# Tuning a minibinder against a Streptomyces winged helix DNA-binding protein

Target sequence: MQSTAGLSLSRAKVLQALAARGALHQAQLADALGQAQRSVTQIVEGLQRAGLVTRTGDTEDRRRKTVSLTDKGRTTLAMAEQAGTHALRQLFGSLDPQQTASMEALLARLGTTLAR

Starting binder, 82 residues: MSKLQEYIEKLSKADPGSPEAIIYKVLNNAAAMVLGEISVEEAKEIAKAYVKENAKSEEQYKEWAEAVDETFDEMLEIFSSI

In silico complex, binder last:
Amino acid sequence: MQSTAGLSLSRAKVLQALAARGALHQAQLADALGQAQRSVTQIVEGLQRAGLVTRTGDTEDRRRKTVSLTDKGRTTLAMAEQAGTHALRQLFGSLDPQQTASMEALLARLGTTLAR
Amino acid sequence: MSKLQEYIEKLSKADPGSPEAIIYKVLNNAAAMVLGEISVEEAKEIAKAYVKENAKSEEQYKEWAEAVDETFDEMLEIFSSI
């Protein structure tokens, strides 16, 4: 399992760049994120598996695959950019049962601390 | 509705200034961090400023600020493990 704060932030930055600028080539995303193209390819593949982006191969130029948001990706990003309960519900809805239990334990500790 | 989602619903309806309202504000700020709208450093600073306005002593603020740091770091780990 690859888990770093940079990887999660990089996924979010890809979605935001696509929302702000429309479909982009992977080279443009790599430049925007300041990351190597191989790293961006892995991030984009993860987003594609989650159904948040699509890649279209084609143009005649194999070096320039185009990445764009899916309806799910657009909805997920739009909801998360809105403050409040709905954004949090969508974000927490992406967690599997083990991640959910970890989040519940985390919030219980925070609640105990803040209640003092 | 899951227990986590029920808890979020409870937080969203909490009275201003209550512990629940503080948690809800911190969670919204952490969500912005996870989504890349703000940096980790910005997210922590904003949340700490908010809890400082609500802390009743320097000792309480220090404890709450440490909790903010831990919460944000753990949330990033949880969401990076997808």
């Amino acid at each position: 399992m690859q888990s770093t704060a940079g990887l999660s932030l990089s996924r979010a930055k890809v979605l935001q760049a696509l929302a702000a600028r429309g479909a982009l080539h992977q080279a443009q995303l790599a430049d925007a994120l300041g990351q190597a193209q191989r790293s961006v390819t892995q991030i984009v593949e993860g987003l594609q598996r989650a159904g948040l982006v699509t890649r279209t191969g084609d143009t005649e130029d194999r070096r320039r695959k185009t990445v764009s948001l899916t309806d799910k990706g657009r909805t997920t990003l739009a909801m998360a950019e809105q403050a409040g309960t709905h954004a949090l519900r969508q974000l927490f809805g992406s967690l599997d049962p083990q991640q959910t239990a970890s989040m519940e334990a985390l919030l219980a500790r925070l609640g105990t601390t803040l209640a003092r | 509705m899951s227990k986590l989602q029920e808890y979020i619903e409870k937080l969203s309806k909490a009275d201003p200034g209550s512990p629940e309202a503080i948690i809800y504000k911190v969670l919204n700020n952490a969500a912005a961090m996870v989504l890349g709208e703000i940096s980790v450093e910005e997210a922590k600073e904003i949340a700490k400023a908010y809890v400082k306005e609500n802390a009743k002593s320097e000792e309480q603020y220090k404890e709450w600020a440490e909790a903010v740091d831990e919460t944000f770091d753990e949330m990033l780990e949880i969401f990076s493990s997808i």

The starting binder lay against a largely hydrophobic surface of the winged helix protein, running from target Thr85 to Arg116. Binder helices 1, 2 and 4 covered target Leu88, Leu91, Phe92, Met103, Leu107 and Leu114, while binder Glu9 and Glu74 formed salt bridges with target Arg89 and Arg109. All structures here were predicted, and every binding outcome was computed from them rather than measured.

## Around the hydrophobic surface

Step 1 introduced Tyr24His/Gln60Glu/Trp64Tyr/Glu74Trp, and predicted binding stayed level. His24 kept a hydrogen bond to target Thr85, but positions 60 and 64 lost their bonds to the target backbone. Trp74 traded the salt bridge with target Arg109 for wider packing, and the pose shifted. New packing may have offset the lost polar contacts.

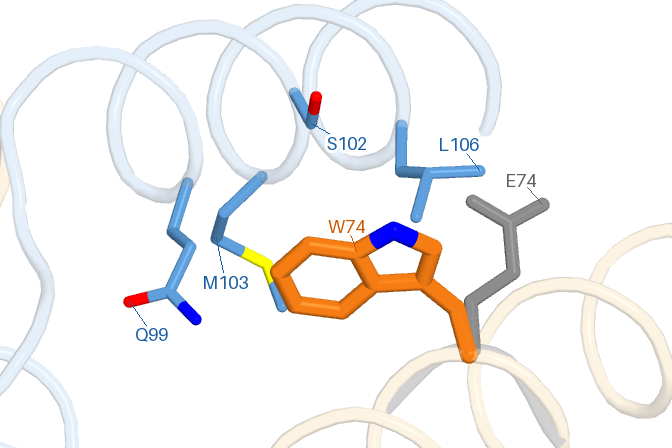
Glu74Trp near target Gln99, Ser102, Met103 and Leu106, with the old side chain gray, the new one orange and target residues blue. Here and below, any dashes link polar atoms that lie close in one sampled model; the text goes by what most predictions agree on, which may be fewer bonds.

In step 2, adding Ile8Leu made no real difference to expected binding. Leucine still touched target Leu88 and Phe92, and reached Arg89 in place of Thr85. This spot seemed to accept either hydrophobic shape.

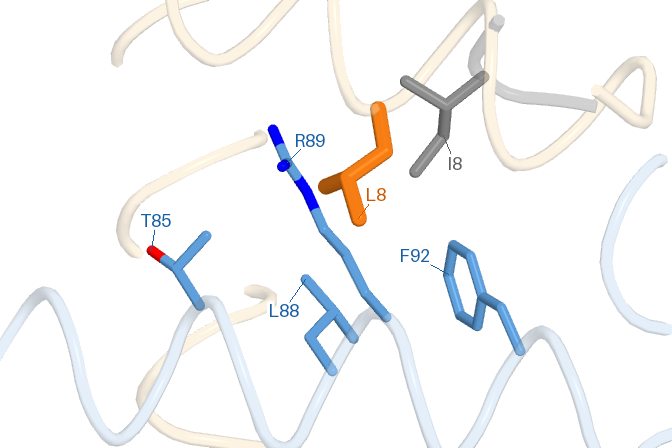
Ile8Leu beside target Thr85, Leu88, Arg89 and Phe92.

Step 3, Tyr24Phe/Ile82Leu, gave no change in predicted affinity. Without its hydroxyl, residue 24 rested against target Thr85 with no hydrogen bonds and lost Leu88, while Leu82 settled against target Ser94. The tyrosine's bonds looked dispensable, at least in this pairing.

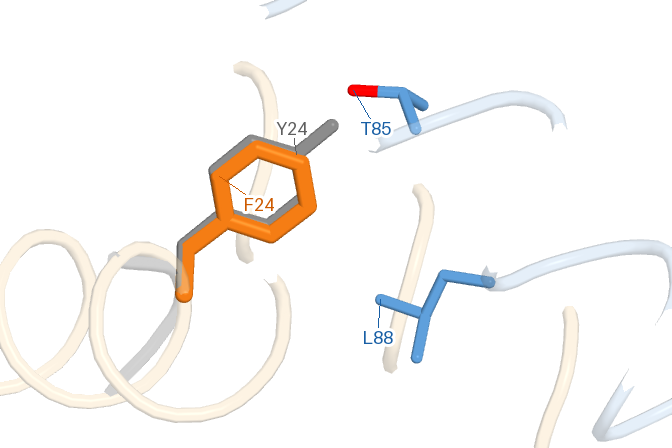
Tyr24Phe beside target Thr85 and Leu88.

Step 4 brought in Ser12Tyr/Val26Tyr/Leu27Trp/Glu63Asp, and the result was a decline in predicted binding. The variant could not be placed reliably, so its contacts were unknown. Binder Leu27 had fitted against target Leu88 and Leu107, and Val26 had grazed Leu110. Large rings may have crowded that space, though no swap could be blamed individually.

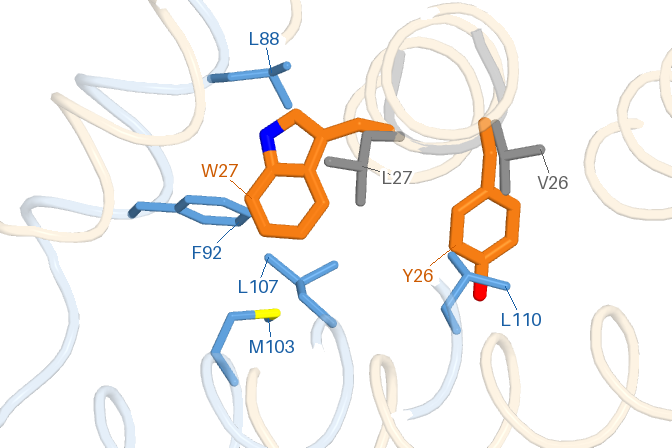
Leu27Trp and Val26Tyr overlaid near target Leu88, Phe92, Met103, Leu107 and Leu110.

With Leu27Ile/Leu35Val/Glu37Asn/Glu74Lys in step 5, modelled binding held steady, although the pose moved. Ile27 preserved the packing on target Leu88 and Leu107. Lys74 still touched target Leu106 but put a positive charge near Arg109, which suggested again that this salt bridge was not essential.

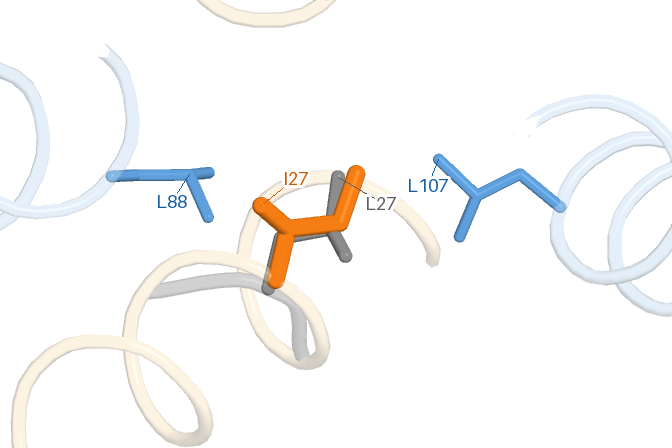
Leu27Ile beside target Leu88 and Leu107.

Trp64Met, in step 6, left expected binding about the same. Methionine stayed on target Leu114 but gave up tryptophan's packing and backbone hydrogen bond at Thr113. Binder Val51 and Asn54 picked up contacts with target Leu114, perhaps compensating. The starting design remained the running best.

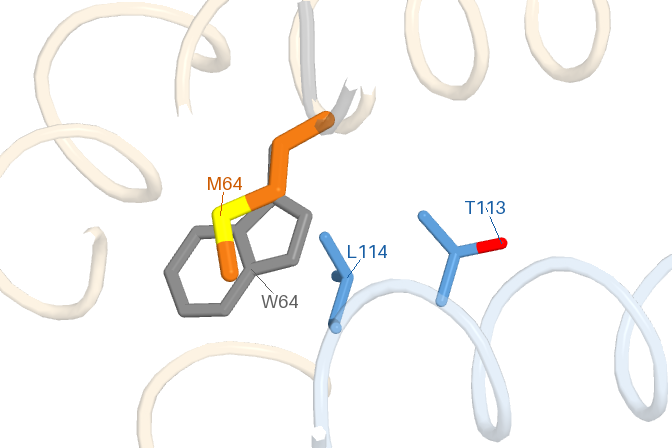
Trp64Met beside target Thr113 and Leu114.

## The helices beside target Leu88 and Leu91

Step 7, Ile8Val/Ala31Ser, gave a gain in predicted affinity and became the running best. The smaller Val8 kept target Thr85 and Phe92, exchanging Leu88 for Arg89. Ser31 kept alanine's contact with target Leu88, added Ala87 and hydrogen-bonded to the Gly84 backbone. Binder Asn28 also bonded to target Glu81. A small hydroxyl could plausibly reach the backbone without crowding, but neither swap was tested alone.

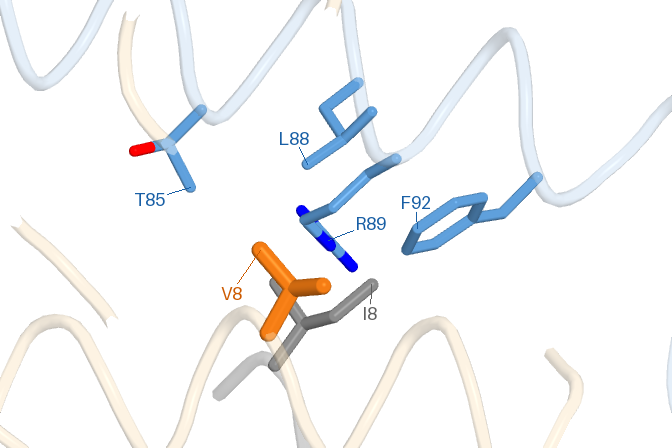
Ile8Val beside target Thr85, Leu88, Arg89 and Phe92.

Introducing Val34Met/Ala67Ser in step 8 brought a decline in modelled binding. Met34 still met target Leu91 and Ser67 still met Thr113, so the direct contacts did not explain it. Elsewhere, binder Gln5 and Val8 lost packing on target Arg89, and binder Asn28 lost its bond to Glu81.

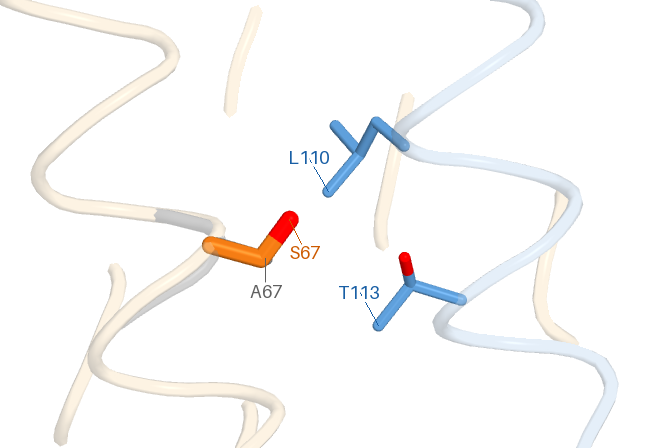
Ala67Ser beside target Leu110 and Thr113.

Step 9 tried Gln5Gly/Val8Thr/Ile38Val/Phe79His, and predicted binding dropped sharply, with no trustworthy pose. Binder Phe79 had nestled among target Leu91, Phe92, Leu95 and Met103, and Val8 had also touched Phe92. More polar replacements probably suited those oily surroundings poorly. Glycine also removed the side chain that had met target Arg89, and may have loosened binder helix 1.

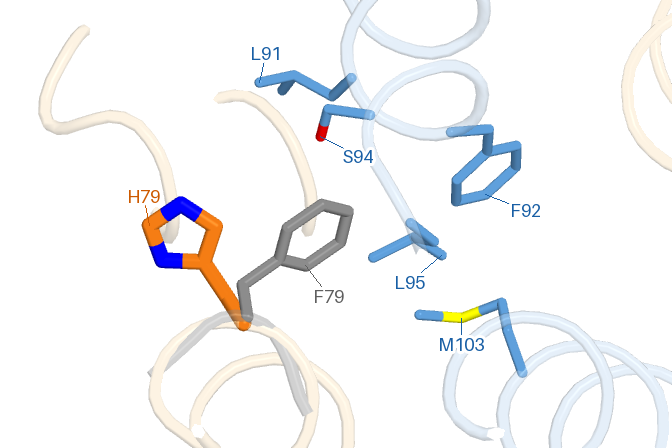
Phe79His overlaid near target Leu91, Phe92, Ser94, Leu95 and Met103.

Adding Gln5Leu/Glu42Tyr/Phe79Val/Ser81Phe in step 10 made expected binding no different. Leu5 moved from target Arg89 to Phe92, Val79 kept only Leu91, and Phe81 lost serine's hydrogen bond to Gln99. Tyr42 spread across target Gln2, Ser3 and Leu9 and bonded to the Leu7 backbone. A smaller hydrophobic residue was thus tolerated at 79, possibly helped by those new contacts.

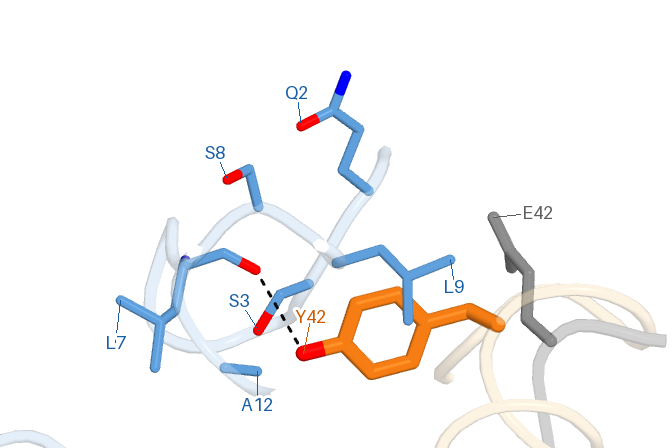
Glu42Tyr beside target Gln2, Ser3, Leu7 and Leu9.

## Binder helix 3 and its surroundings

Step 11, Asn29Asp/Ile46Ala/Tyr50Thr/Glu53Met, yielded a gain in computed affinity and was carried forward. Asp29, whose predecessor had only brushed target Gln16, formed a salt bridge with Lys13. Thr50 hydrogen-bonded to that same lysine, replacing tyrosine's packing on target Ala20, and Ala46 retained target Leu9 and Lys13. Met53 gave up a salt bridge with target Arg21 but packed against Ala17 and Ala32, with its backbone bonding to Arg21 and Ala32. Polar partners for the lysine and a nonpolar neighbor for the alanines were a plausible joint explanation.

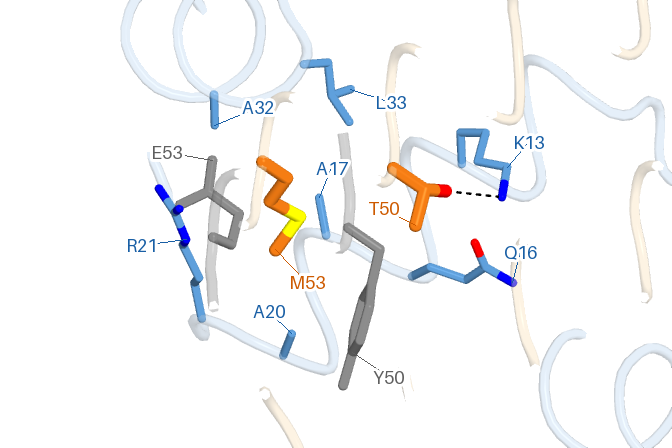
Glu53Met and Tyr50Thr near target Lys13, Ala17, Ala20, Arg21 and Ala32.

Step 12 introduced Glu70Asp, with no shift in predicted binding. Neither acid made a lasting target contact, so shortening the side chain presumably had little to affect.

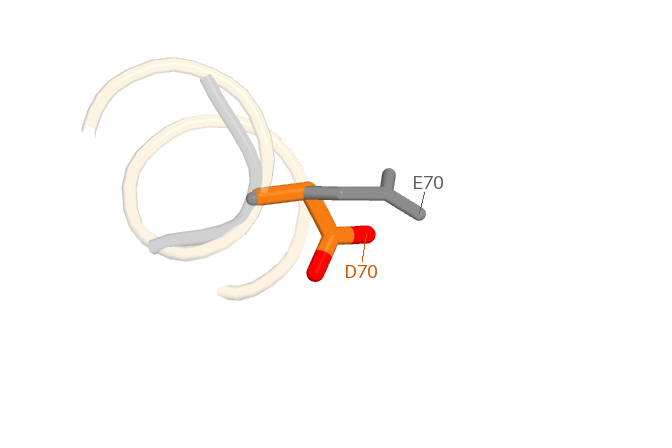
Glu70Asp, with no target residue close enough to draw.

Given Ile38Val in step 13, modelled binding rose, making this the running best. Isoleucine had only skimmed target Gln2 and Leu9, whereas valine packed against Leu9, and binder Met53 gained target Leu33. The shorter side chain may have let the loop seat more closely. Its success alone also pointed to the other swaps as the likelier trouble in step 9.

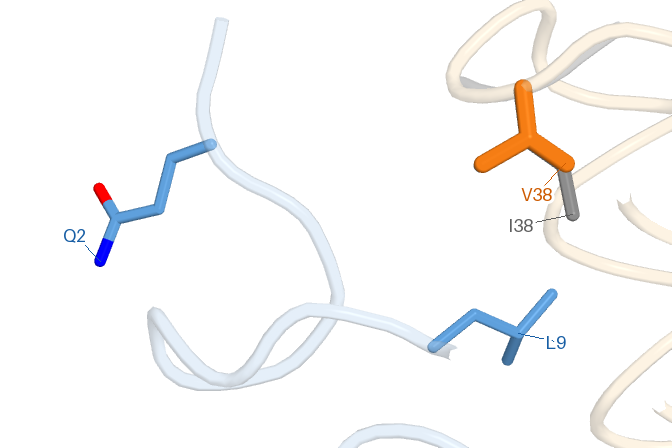
Ile38Val beside target Gln2 and Leu9.

Adding Lys25Glu/Glu37Gln/Val38Ala/Lys56Arg in step 14 left expected binding unchanged. Glu25 gained a hydrogen bond to target Gln16, and Ala38 still reached Leu9, consistent with a small side chain being enough there. Gln37 only grazed the target's N-terminus, and Arg56 made no stable contact.

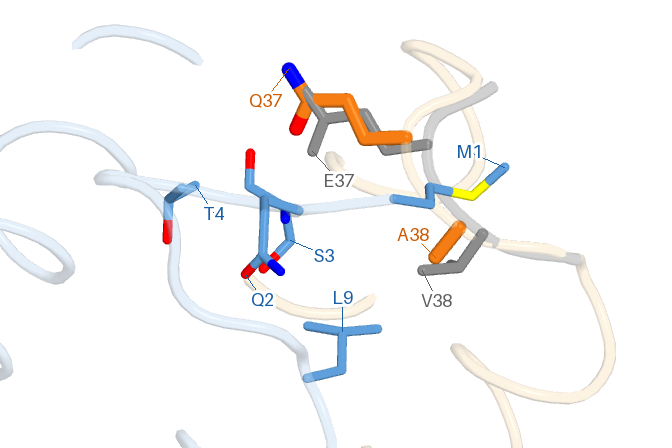
Glu37Gln and Val38Ala near target Met1, Gln2, Ser3, Thr4 and Leu9.

## Along binder helix 2

Step 15, Ile23Met/Tyr24Lys/Val26Ile/Glu70Asp, gave a gain in predicted affinity and became the running best. Met23 kept target Leu110 and added Leu114, which Ile26 now reached too. Lys24 lost tyrosine's bond to the target Glu81 backbone but kept the one to Thr85, and lay against Thr85 and Leu88. Lysine's long carbon chain can pack while its tip stays polar. Asp70 made no contact and had been neutral alone, so the helix 2 swaps probably supplied the gain between them.

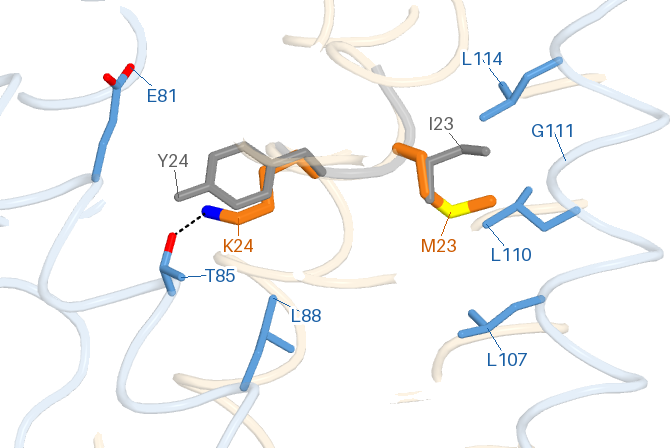
Tyr24Lys and Ile23Met near target Glu81, Thr85, Leu88, Leu110 and Leu114.

Step 16 brought in Ser12Gly/Asn28Lys/Lys52Arg/Trp64Tyr, and predicted binding declined. Gly12 lost a faint contact with target Thr85, Lys28 still touched Gly84, and Arg52 kept Leu33 but lost Gly34. Tyr64 bonded to the backbone of target Leu114 and Arg116 instead of Thr113. Binder Lys24 lost its hold on target Thr85 and Leu88, perhaps disturbed by a second lysine one turn away, though no swap was isolated.

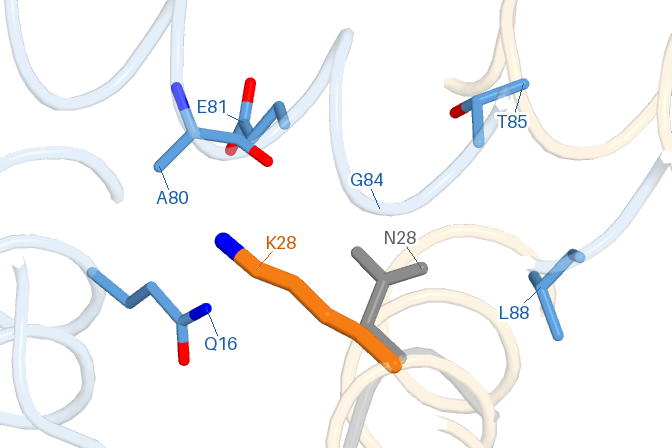
Asn28Lys near target Gln16, Glu81, Gly84, Thr85 and Leu88.

## The interface as a whole

The best design came from step 15 and carried the swaps of steps 7, 11, 13 and 15. It was predicted to bind far better than the starting binder, with a confidently modelled interface.

Its sequence: MSKLQEYVEKLSKADPGSPEAIMKKILNDASAMVLGEVSVEEAKEAAKATVKMNAKSEEQYKEWAEAVDDTFDEMLEIFSSI

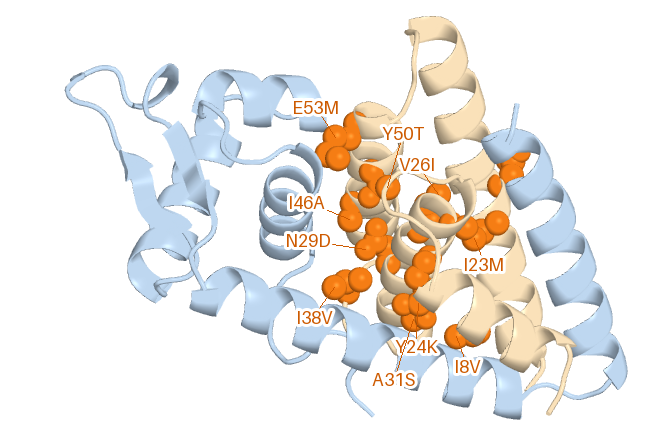
The final complex, with the target pale blue, the binder pale orange and the side chains that differ from the start as orange spheres.

The predictions favored a hydrophobic core of binder Leu4, Val8, Leu27, Val34, Met75, Ile78 and Phe79 across target Leu88, Leu91, Phe92, Met103 and Leu107. They also favored aliphatic side chains, Met23 and Ile26, against target Leu114, and a small one such as Val38 against target Leu9.

Around that core, the preferred designs gave target Lys13 an acid and a hydroxyl, Asp29 and Thr50, and set nonpolar Met53 against target Ala17 and Ala32. Position 24 accepted several side chains, with the best design using lysine to pack and bond at target Thr85. Positions 64, 70 and 74 looked comparatively forgiving.

The predictions argued against bulky aromatics at 26 and 27, polar residues at 8 and 79, glycine in helix 1, a second lysine at 28, and the Met34/Ser67 pair. Each came from a combined swap, so these were cautions about combinations rather than rules for single positions.